User: Which surface of carboxymethylenebutenolidase, an enzyme from Streptomycetaceae, does this nanobody cover? Residues are numbered sequentially along each chain.
Target sequence: MDRNGQAERGRWVRPSGGGVQVYAATPPRPERPRATVVVGMELFGVTAWVRVACDRLAAAGYAALAPDFYGRAAERAELPYDDAGRVEGFRLLGTVTADQVVADTAAALGLGAELGAGPGRAFVGFSVGGHLGLLAGTRLPLDVVAACYPGWTLEGDTPLADNVPPLSPAGAAALAAHGTAVLGLVGSEDQLVPPAQWSRIADRLTDTRTPHELVTYPGVPHGFLCADRPASFRPAETEDAWSRILATLATLPA
Starting nanobody: DVQLVESGGGLVQAGGSLRVSCAASGRTSSLKSVGWFRQAPGKEREFVAAIFFSLGFMYYADSVKGRFTISRDSAKNTVYLQMNSLKPEDTAVYYCAAAPTYDFTNFLLVKGYDYWGQGTQVTVSS

Co-folded model of the target and the binder:
Amino acid sequence: MDRNGQAERGRWVRPSGGGVQVYAATPPRPERPRATVVVGMELFGVTAWVRVACDRLAAAGYAALAPDFYGRAAERAELPYDDAGRVEGFRLLGTVTADQVVADTAAALGLGAELGAGPGRAFVGFSVGGHLGLLAGTRLPLDVVAACYPGWTLEGDTPLADNVPPLSPAGAAALAAHGTAVLGLVGSEDQLVPPAQWSRIADRLTDTRTPHELVTYPGVPHGFLCADRPASFRPAETEDAWSRILATLATLPA
Amino acid sequence: DVQLVESGGGLVQAGGSLRVSCAASGRTSSLKSVGWFRQAPGKEREFVAAIFFSLGFMYYADSVKGRFTISRDSAKNTVYLQMNSLKPEDTAVYYCAAAPTYDFTNFLLVKGYDYWGQGTQVTVSS
């Protein structure tokens, strides 16, 4: 059941070649998926809200595939939206390597192809998942990365097991070499991704000639897409964000 | 190596405020977290607050949440503990501790930290 009392569209699958399970949602039959969209979970895991995001993408015609990136340490973790959940989320994230993120994304893309999706490949990620999508795009040829409020992207420490900031000069250059288009979405009151950092992300993508659109929502905090976190949720900006995500995904090769 | 020096302790009336500082020197670029602990007479050191430098995450013991704020000035290699609405039970020697890792399993425990300061006394009178 989704948060509106409707049956969840997706199911849990373990793709061949992947080390973790994937929540996989597809369009209503007899539609074939237009493209594959890998969905990047928040710090809290592939929660009910992340599965709703997958179901929304599936209703829009995509194979929406959310890897359980924590699954080697804790299968199907769904952490509470509080300090205890953040502590455990960071502990689990600290066990995840860049190579694992790449491998699990590749396995999800392969599953999308097995499900009959068209050739387009996208990653839509939220918070941590936005970081993971940018990271994956530096190593895999993705057509689109939609990164919602992605932290720890430029330099310094990352919360992953290995310290690989995805928008280093080399990482941004790799996105450009892959022809990856980046959609970035952030609130102006986001303390993890403040305006100065957002400007530096824009400069990096411009300097490497990576196609991009970066959007800032005035007065909006971190995590504003997540309806299960009422203090941060912003309904109007969420609907605008989804409209932009879907518009960008409509550019994927068919 | 790393040396930590606390300062800013003193005597304050209940309801008052005080800021203690933890200045780090030596090979500070390896540090990833700082925790504050306190020890009242006859008691064990107990966790107060932690800051995880690049993660933008701070964690507080329930007994101080809403009253204490941990922060960092990376240019000065200094971590602060701002203590507001102080109570007599906050009286203790306050120690800063630092670790070169993000140890989310042991950060509430003394064993989670590699480097320790000498402590600064905070006394809250009623």

Reply: It covers a patch built from two kinds of structure. Helices supply the target's Asp83, Arg86, Val87, Phe90 and Arg91; loops supply its Trp152, Asp157, Thr158, Pro159, Gln191 and Leu192. The patch is therefore greasy in the middle, with charges around it. On the binder, Leu55, Phe57, Tyr59, Phe104 and Phe107 lie against this surface, Lys32 pairs with the target's Asp157, Lys65 pairs with its Asp83, and the backbone of Ser54 hydrogen-bonds to its Trp152. Structures and binding changes alike come from a computer model judging predicted interfaces, not from measurements.

User: Step one takes the starting design as the current lead. Should serine 54 to threonine plus phenylalanine 57 to tyrosine go into the affinity-maturation round?

Reply: In the lead, Ser54 makes that backbone hydrogen bond to the target's Trp152, and Phe57 packs against its Arg86, Val87 and Phe90. The predicted answer is no: the pair seems to undermine binding badly, so the lead stays. The model finds no placement it trusts, so new contacts can't be read. Tyrosine's added hydroxyl may sit poorly in a greasy spot, but the two edits can't be separated.

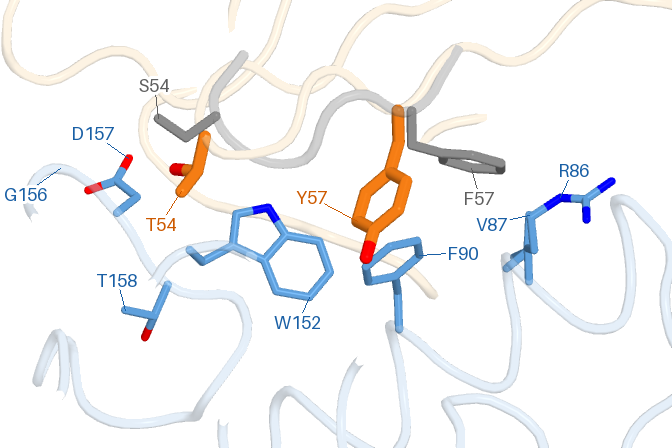
Serine 54 to threonine and phenylalanine 57 to tyrosine, laid onto the earlier pose near the target's Arg86, Val87, Phe90 and Trp152; old side chains are gray, new ones orange, target residues blue. Throughout, dashed lines are the polar contacts of just the one model drawn; the text goes by what most predictions agree on, which may be fewer bonds.

User: In which direction does serine 54 to asparagine push binding? The serine holds the target's Trp152 through its backbone.

Reply: Upward, and by a large margin, in the model's estimate. This becomes the current lead. The backbone bond to Trp152 remains, and the asparagine side chain adds a hydrogen bond to the backbone of the target's Asp157. Asparagine's longer polar side chain probably reaches a partner that serine's does not.

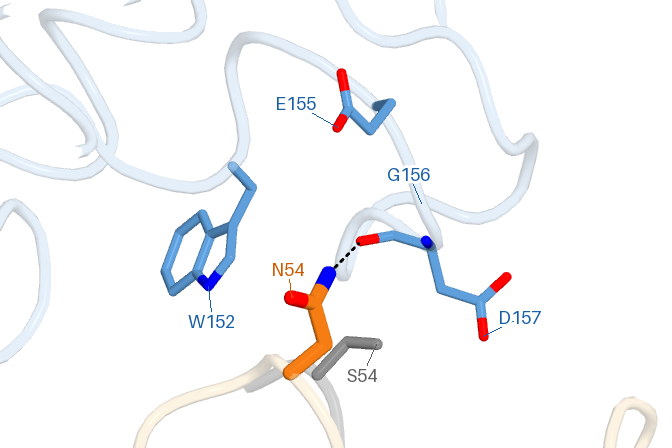
Serine 54 to asparagine, beside the target's Trp152, Glu155, Gly156 and Asp157.

User: What is the expected outcome of leucine 55 to isoleucine with phenylalanine 57 to lysine, relative to the current lead?

Reply: Leu55 now packs on the target's Phe90, Trp152 and Pro159, while Phe57 covers its Arg86, Val87 and Phe90. The pair is likely impaired, severely, and is dropped. No reliable pose emerges. Lysine would bring positive charge close to the target's Arg86, a plausible cost, though isoleucine's share is unknown.

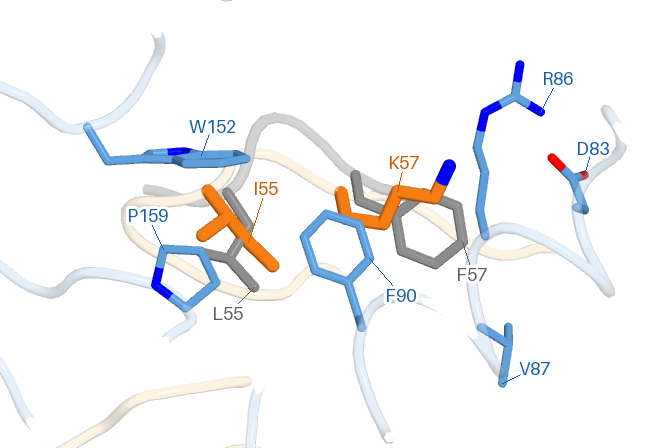
Leucine 55 to isoleucine and phenylalanine 57 to lysine, laid onto the earlier pose near the target's Asp83, Arg86, Val87, Phe90, Trp152 and Pro159.

User: Should leucine 55 to arginine and tyrosine 102 to arginine go forward together? The leucine sits on the target's Phe90, Trp152 and Pro159, and the tyrosine on its Asp157.

Reply: No; together they are predicted to undermine binding heavily, and the lead is unchanged. The model can't place this variant with confidence. Arginine 102 might have been expected to suit the acidic Asp157, but arginine 55 puts a charge against a largely nonpolar surface, which may be costly. Neither edit is isolated.

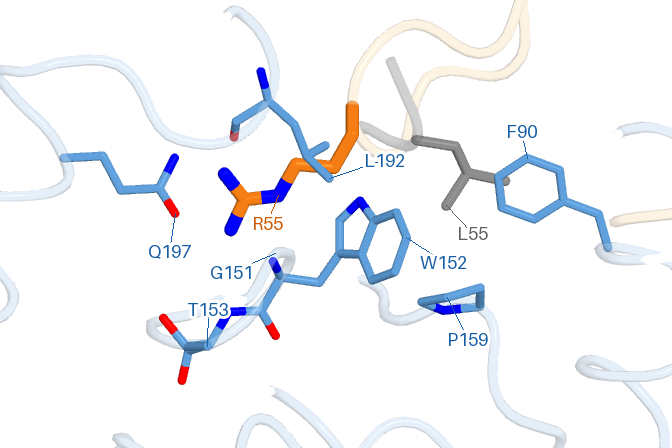
Leucine 55 to arginine, laid onto the earlier pose near the target's Phe90, Trp152, Pro159 and Leu192.

User: In which direction does glycine 56 to tyrosine push binding?

Reply: Gly56 has no lasting contact with the target. The predicted direction is nowhere: binding stays about level, and the edit is not kept. Tyrosine 56 does pack on the target's Gln191 and Leu192, but Asn54 loses its side-chain hydrogen bond to the backbone of Asp157. The gain and the loss may roughly cancel.

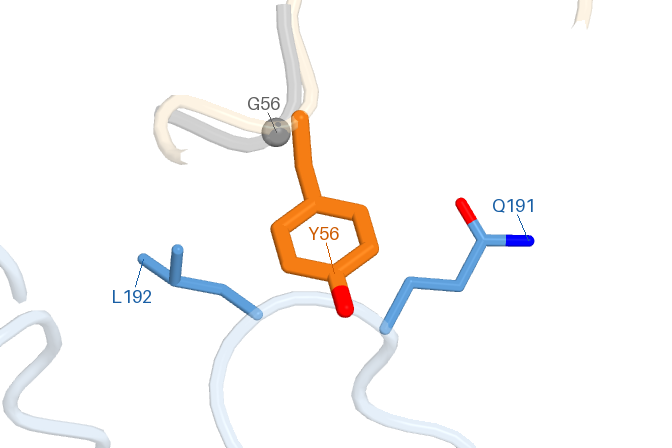
Glycine 56 to tyrosine, beside the target's Gln191 and Leu192.

User: And the expected result of lysine 32 to arginine with phenylalanine 104 to asparagine, against the current lead?

Reply: Lys32 rests against the target's Asp157, and Phe104 packs on its Val87, Phe90 and Arg91. The pair is likely impaired by a wide margin, and the lead stands. No dependable pose is available. Arginine keeps the positive charge, whereas asparagine swaps a large aromatic ring for a small polar group, so the second edit is the likelier culprit, though that is unproven.

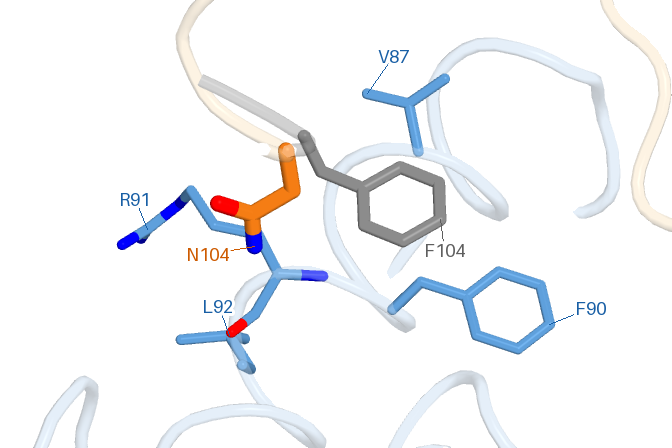
Phenylalanine 104 to asparagine, laid onto the earlier pose near the target's Val87, Phe90, Arg91 and Leu92.

User: Should threonine 101 to lysine and tyrosine 102 to tryptophan enter the round? Thr101 has no steady contact, and Tyr102 packs on the target's Asp157.

Reply: Yes; the pair is predicted to improve binding, and it joins the current lead. Tryptophan 102 spreads over the target's Asp157, Thr158 and Pro159, while lysine 101 still touches nothing steadily. Phe57 also gains contact with Asp83, and Asn54 loses its side-chain hydrogen bond to Asp157's backbone. The larger aromatic surface is a reasonable explanation, but lysine's charge could contribute too.

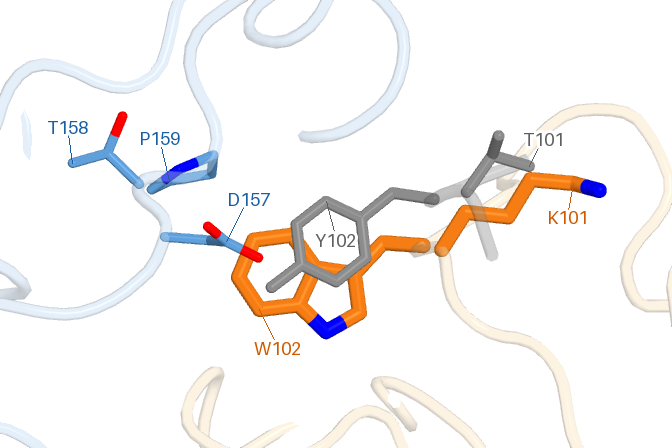
Tyrosine 102 to tryptophan and threonine 101 to lysine, beside the target's Asp157, Thr158 and Pro159.

User: Which way do phenylalanine 57 to tyrosine and phenylalanine 104 to leucine push binding?

Reply: Phe57 covers the target's Asp83, Arg86, Val87 and Phe90; Phe104 covers its Val87, Phe90 and Arg91. The modelled direction is sharply downward, and neither edit is kept. The pose is too uncertain to read contacts from. Both rings lie on the same greasy patch, so an added hydroxyl and a lost ring could each hurt.

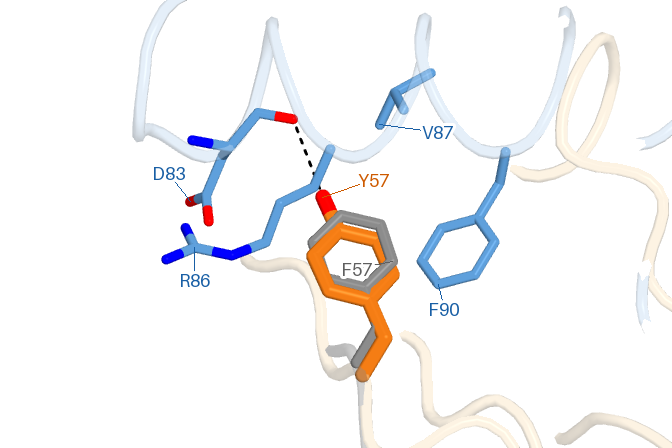
Phenylalanine 57 to tyrosine, beside the target's Asp83, Arg86, Val87 and Phe90.

User: What should be expected of tyrosine 59 to lysine plus phenylalanine 107 to isoleucine? The tyrosine packs on the target's Asp83 and Val87, the phenylalanine on its Val87.

Reply: Likely impaired relative to the current lead, and strongly so; the lead stays. Lysine 59 keeps Asp83 but loses Val87, isoleucine 107 still meets Val87, and Lys65 gains a salt bridge with Asp83. Extra charge pairing evidently doesn't rescue the prediction; lost aromatic cover over Val87 may be why.

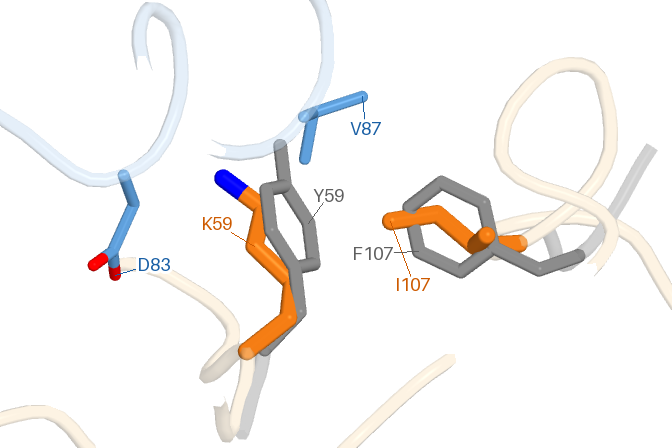
Tyrosine 59 to lysine and phenylalanine 107 to isoleucine, beside the target's Asp83 and Val87.

User: Should phenylalanine 57 to glutamine, on its own, go into the round?

Reply: Phe57 still packs on the target's Asp83, Arg86, Val87 and Phe90. The prediction says no; binding seems greatly weakened, and the edit is left out. The binder shifts to a different pose, with glutamine 57 against the target's Trp152 instead. A polar side chain probably can't replace the ring on this greasy patch.

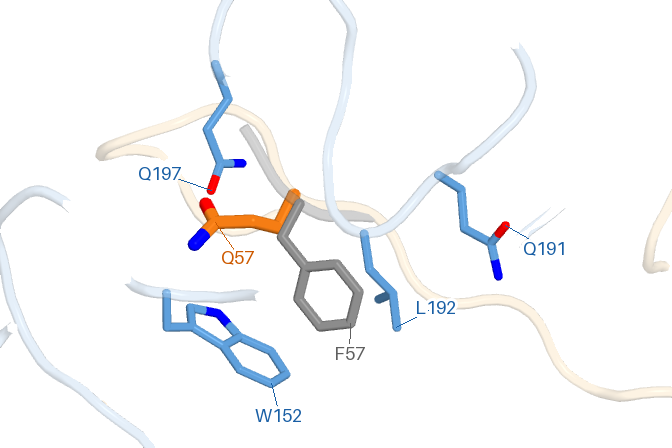
Phenylalanine 57 to glutamine, with the old binder laid onto the new pose, near the target's Trp152, Gln191, Leu192 and Gln197.

User: In which direction does tryptophan 102 to alanine push binding?

Reply: That tryptophan packs on the target's Asp157, Thr158 and Pro159. The computed direction is steeply downward, so the tryptophan remains. No convincing pose is found. Alanine removes nearly all of the side chain's surface, which likely explains the drop.

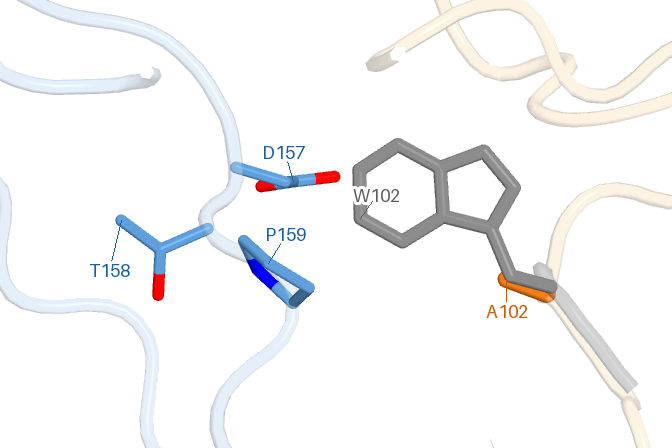
Tryptophan 102 to alanine, laid onto the earlier pose near the target's Asp157, Thr158 and Pro159.

User: And the expected outcome of leucine 55 to methionine with phenylalanine 57 to tyrosine?

Reply: Leu55 packs on the target's Phe90, Trp152 and Pro159, and Phe57 on its Asp83, Arg86, Val87 and Phe90. Likely much impaired relative to the current lead, which is retained. The model again offers no firm pose. Methionine is nonpolar like leucine, so tyrosine's hydroxyl is one suspect, but the pairing leaves this open.

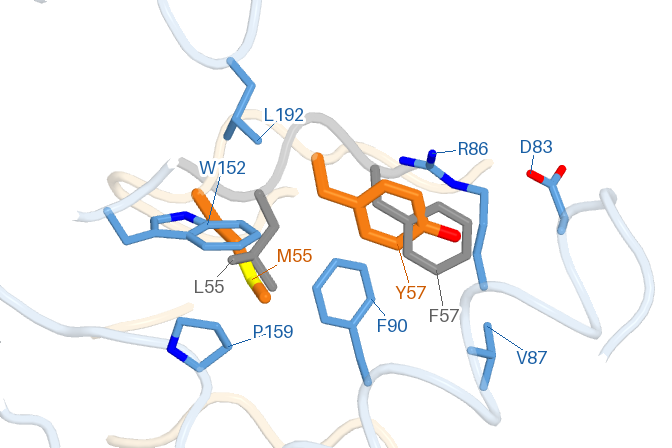
Phenylalanine 57 to tyrosine and leucine 55 to methionine, beside the target's Arg86, Val87, Phe90, Trp152 and Pro159.

User: Should tyrosine 59 to serine be taken up? The tyrosine lies against the target's Asp83 and Val87.

Reply: No; it is predicted to undermine binding severely, and the tyrosine stays. Serine 59 makes no steady contact with the target. It is probably just too small to cover what the ring covered.

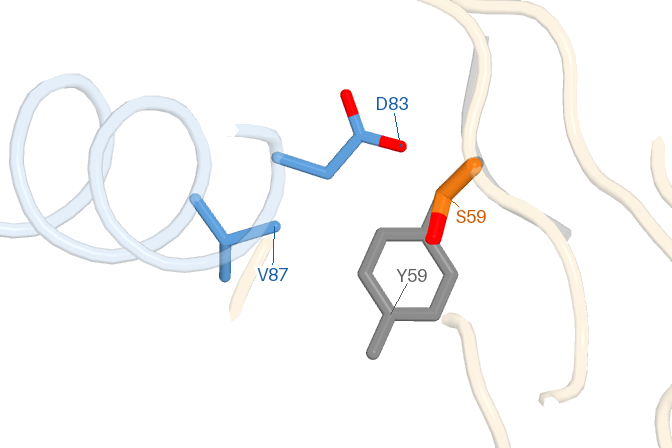
Tyrosine 59 to serine, beside the target's Asp83 and Val87.

User: Which way does phenylalanine 107 to leucine push binding?

Reply: Phe107 packs on the target's Val87. The expected direction is downward, plainly though not drastically, so the lead is unchanged. Leucine 107 still packs on Val87, so the contacts alone don't explain the loss; leucine's smaller, non-aromatic side chain may fill the space less well.

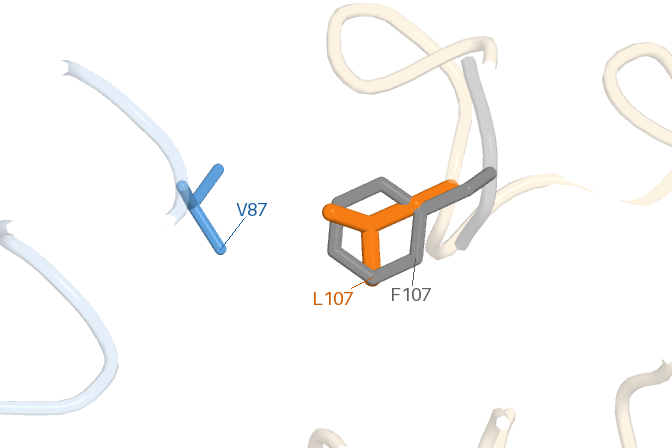
Phenylalanine 107 to leucine, beside the target's Val87.

User: What is expected of methionine 58 to histidine, relative to the current lead?

Reply: Met58 only grazes the target's Asp83. The variant is likely comparable, and it is not adopted. Histidine 58 has no steady contact, while Lys65 gains a salt bridge with Asp83. A position this marginal probably has little to lose.

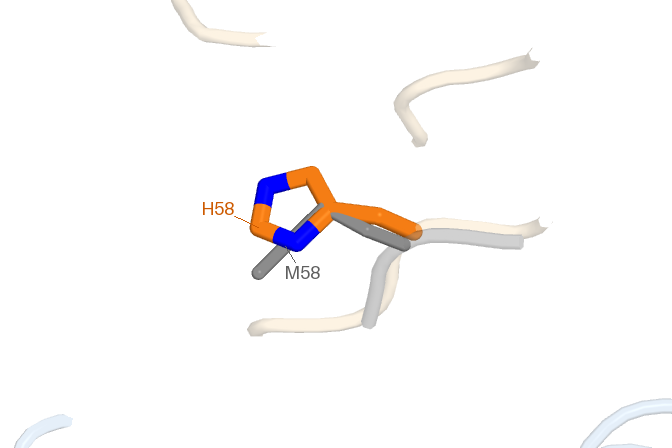
Methionine 58 to histidine, with no target residue close enough to be drawn.

User: Should glycine 56 to tyrosine go in, now that the current lead carries tryptophan 102 and lysine 101?

Reply: Here Gly56 has only a marginal contact with the target's Leu192. Yes; the edit is predicted to boost binding, and it enters the current lead. Tyrosine 56 packs on the target's Gln191, and its backbone hydrogen-bonds to Arg86. Asn54's side-chain bond, lost when this edit met the earlier lead, is already absent here, which may be why the added contact now pays.

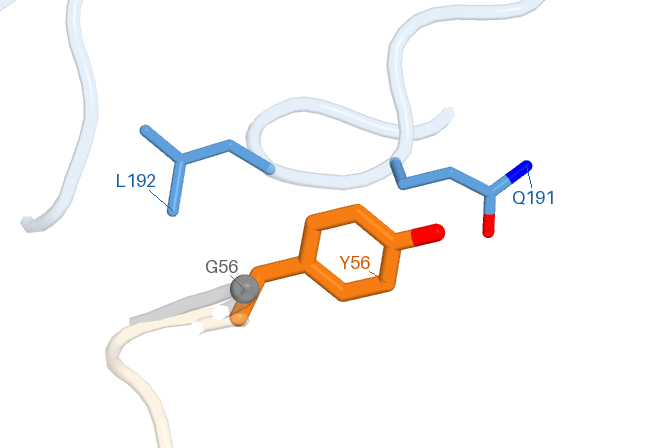
Glycine 56 to tyrosine in the later lead, beside the target's Gln191 and Leu192.

User: In which direction does tyrosine 59 to histidine push binding?

Reply: Tyr59 packs on the target's Asp83 and Val87. The predicted direction is far downward, and the tyrosine is kept. Histidine 59 makes only faint contact with those two residues. Its ring is smaller and more polar, a likely reason for the weaker cover.

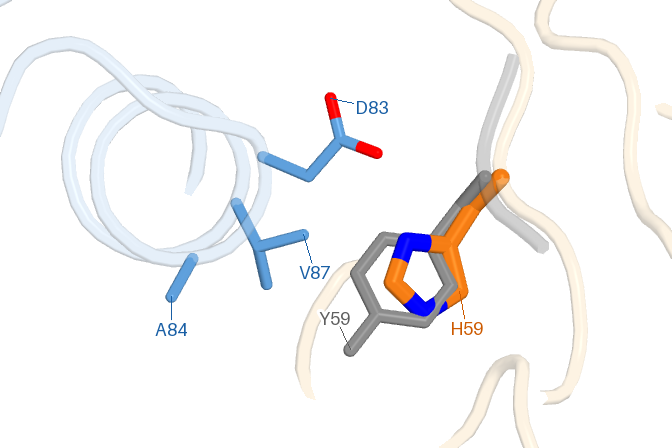
Tyrosine 59 to histidine, beside the target's Asp83, Ala84 and Val87.

User: Which design stands at the end?

Reply: The lead carrying asparagine 54, tyrosine 56, lysine 101 and tryptophan 102 is the overall best, predicted to bind far better than the start.
Final nanobody: DVQLVESGGGLVQAGGSLRVSCAASGRTSSLKSVGWFRQAPGKEREFVAAIFFNLYFMYYADSVKGRFTISRDSAKNTVYLQMNSLKPEDTAVYYCAAAPKWDFTNFLLVKGYDYWGQGTQVTVSS

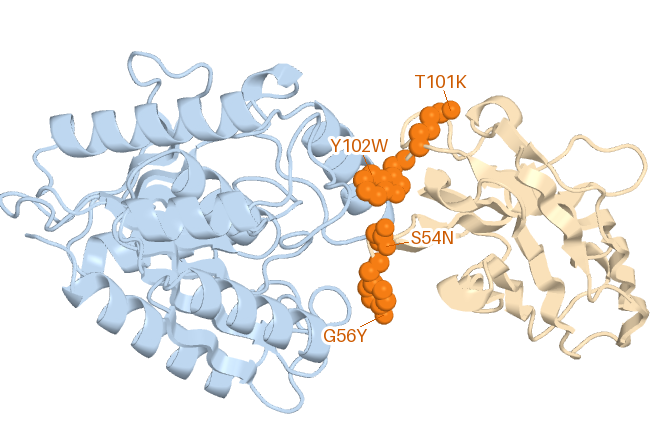
The whole final complex, with the target pale blue, the binder pale orange, and the side chains that differ from the start as orange spheres.

User: So what does this target want from a binder?

Reply: The predictions favor broad aromatic cover over the helix patch around the target's Val87 and Phe90. Binder position 57 wants phenylalanine: glutamine alone fails badly, and tyrosine and lysine fail in every pair containing them. Position 59 wants tyrosine, since serine and histidine each fail alone. Position 107 prefers phenylalanine to leucine. Position 104 probably wants its phenylalanine too, though it was changed only alongside other edits.

Over the loops, position 102 favors a large aromatic, with tryptophan reaching the target's Asp157, Thr158 and Pro159, and alanine losing heavily. Asparagine suits position 54, although its side-chain bond is gone from the final interface, so the source of its benefit is uncertain. Tyrosine at 56 helps only in the later lead. Leucine 55 is best left alone, but its replacements were never tested singly. The same caution covers Lys32, whose charge matches the target's Asp157, and lysine 101, which has no steady contact.

Avoid shrinking the central rings or replacing them with polar or charged groups. Don't count on an extra salt bridge to the target's Asp83 either: Lys65 gained one in two variants that did not improve.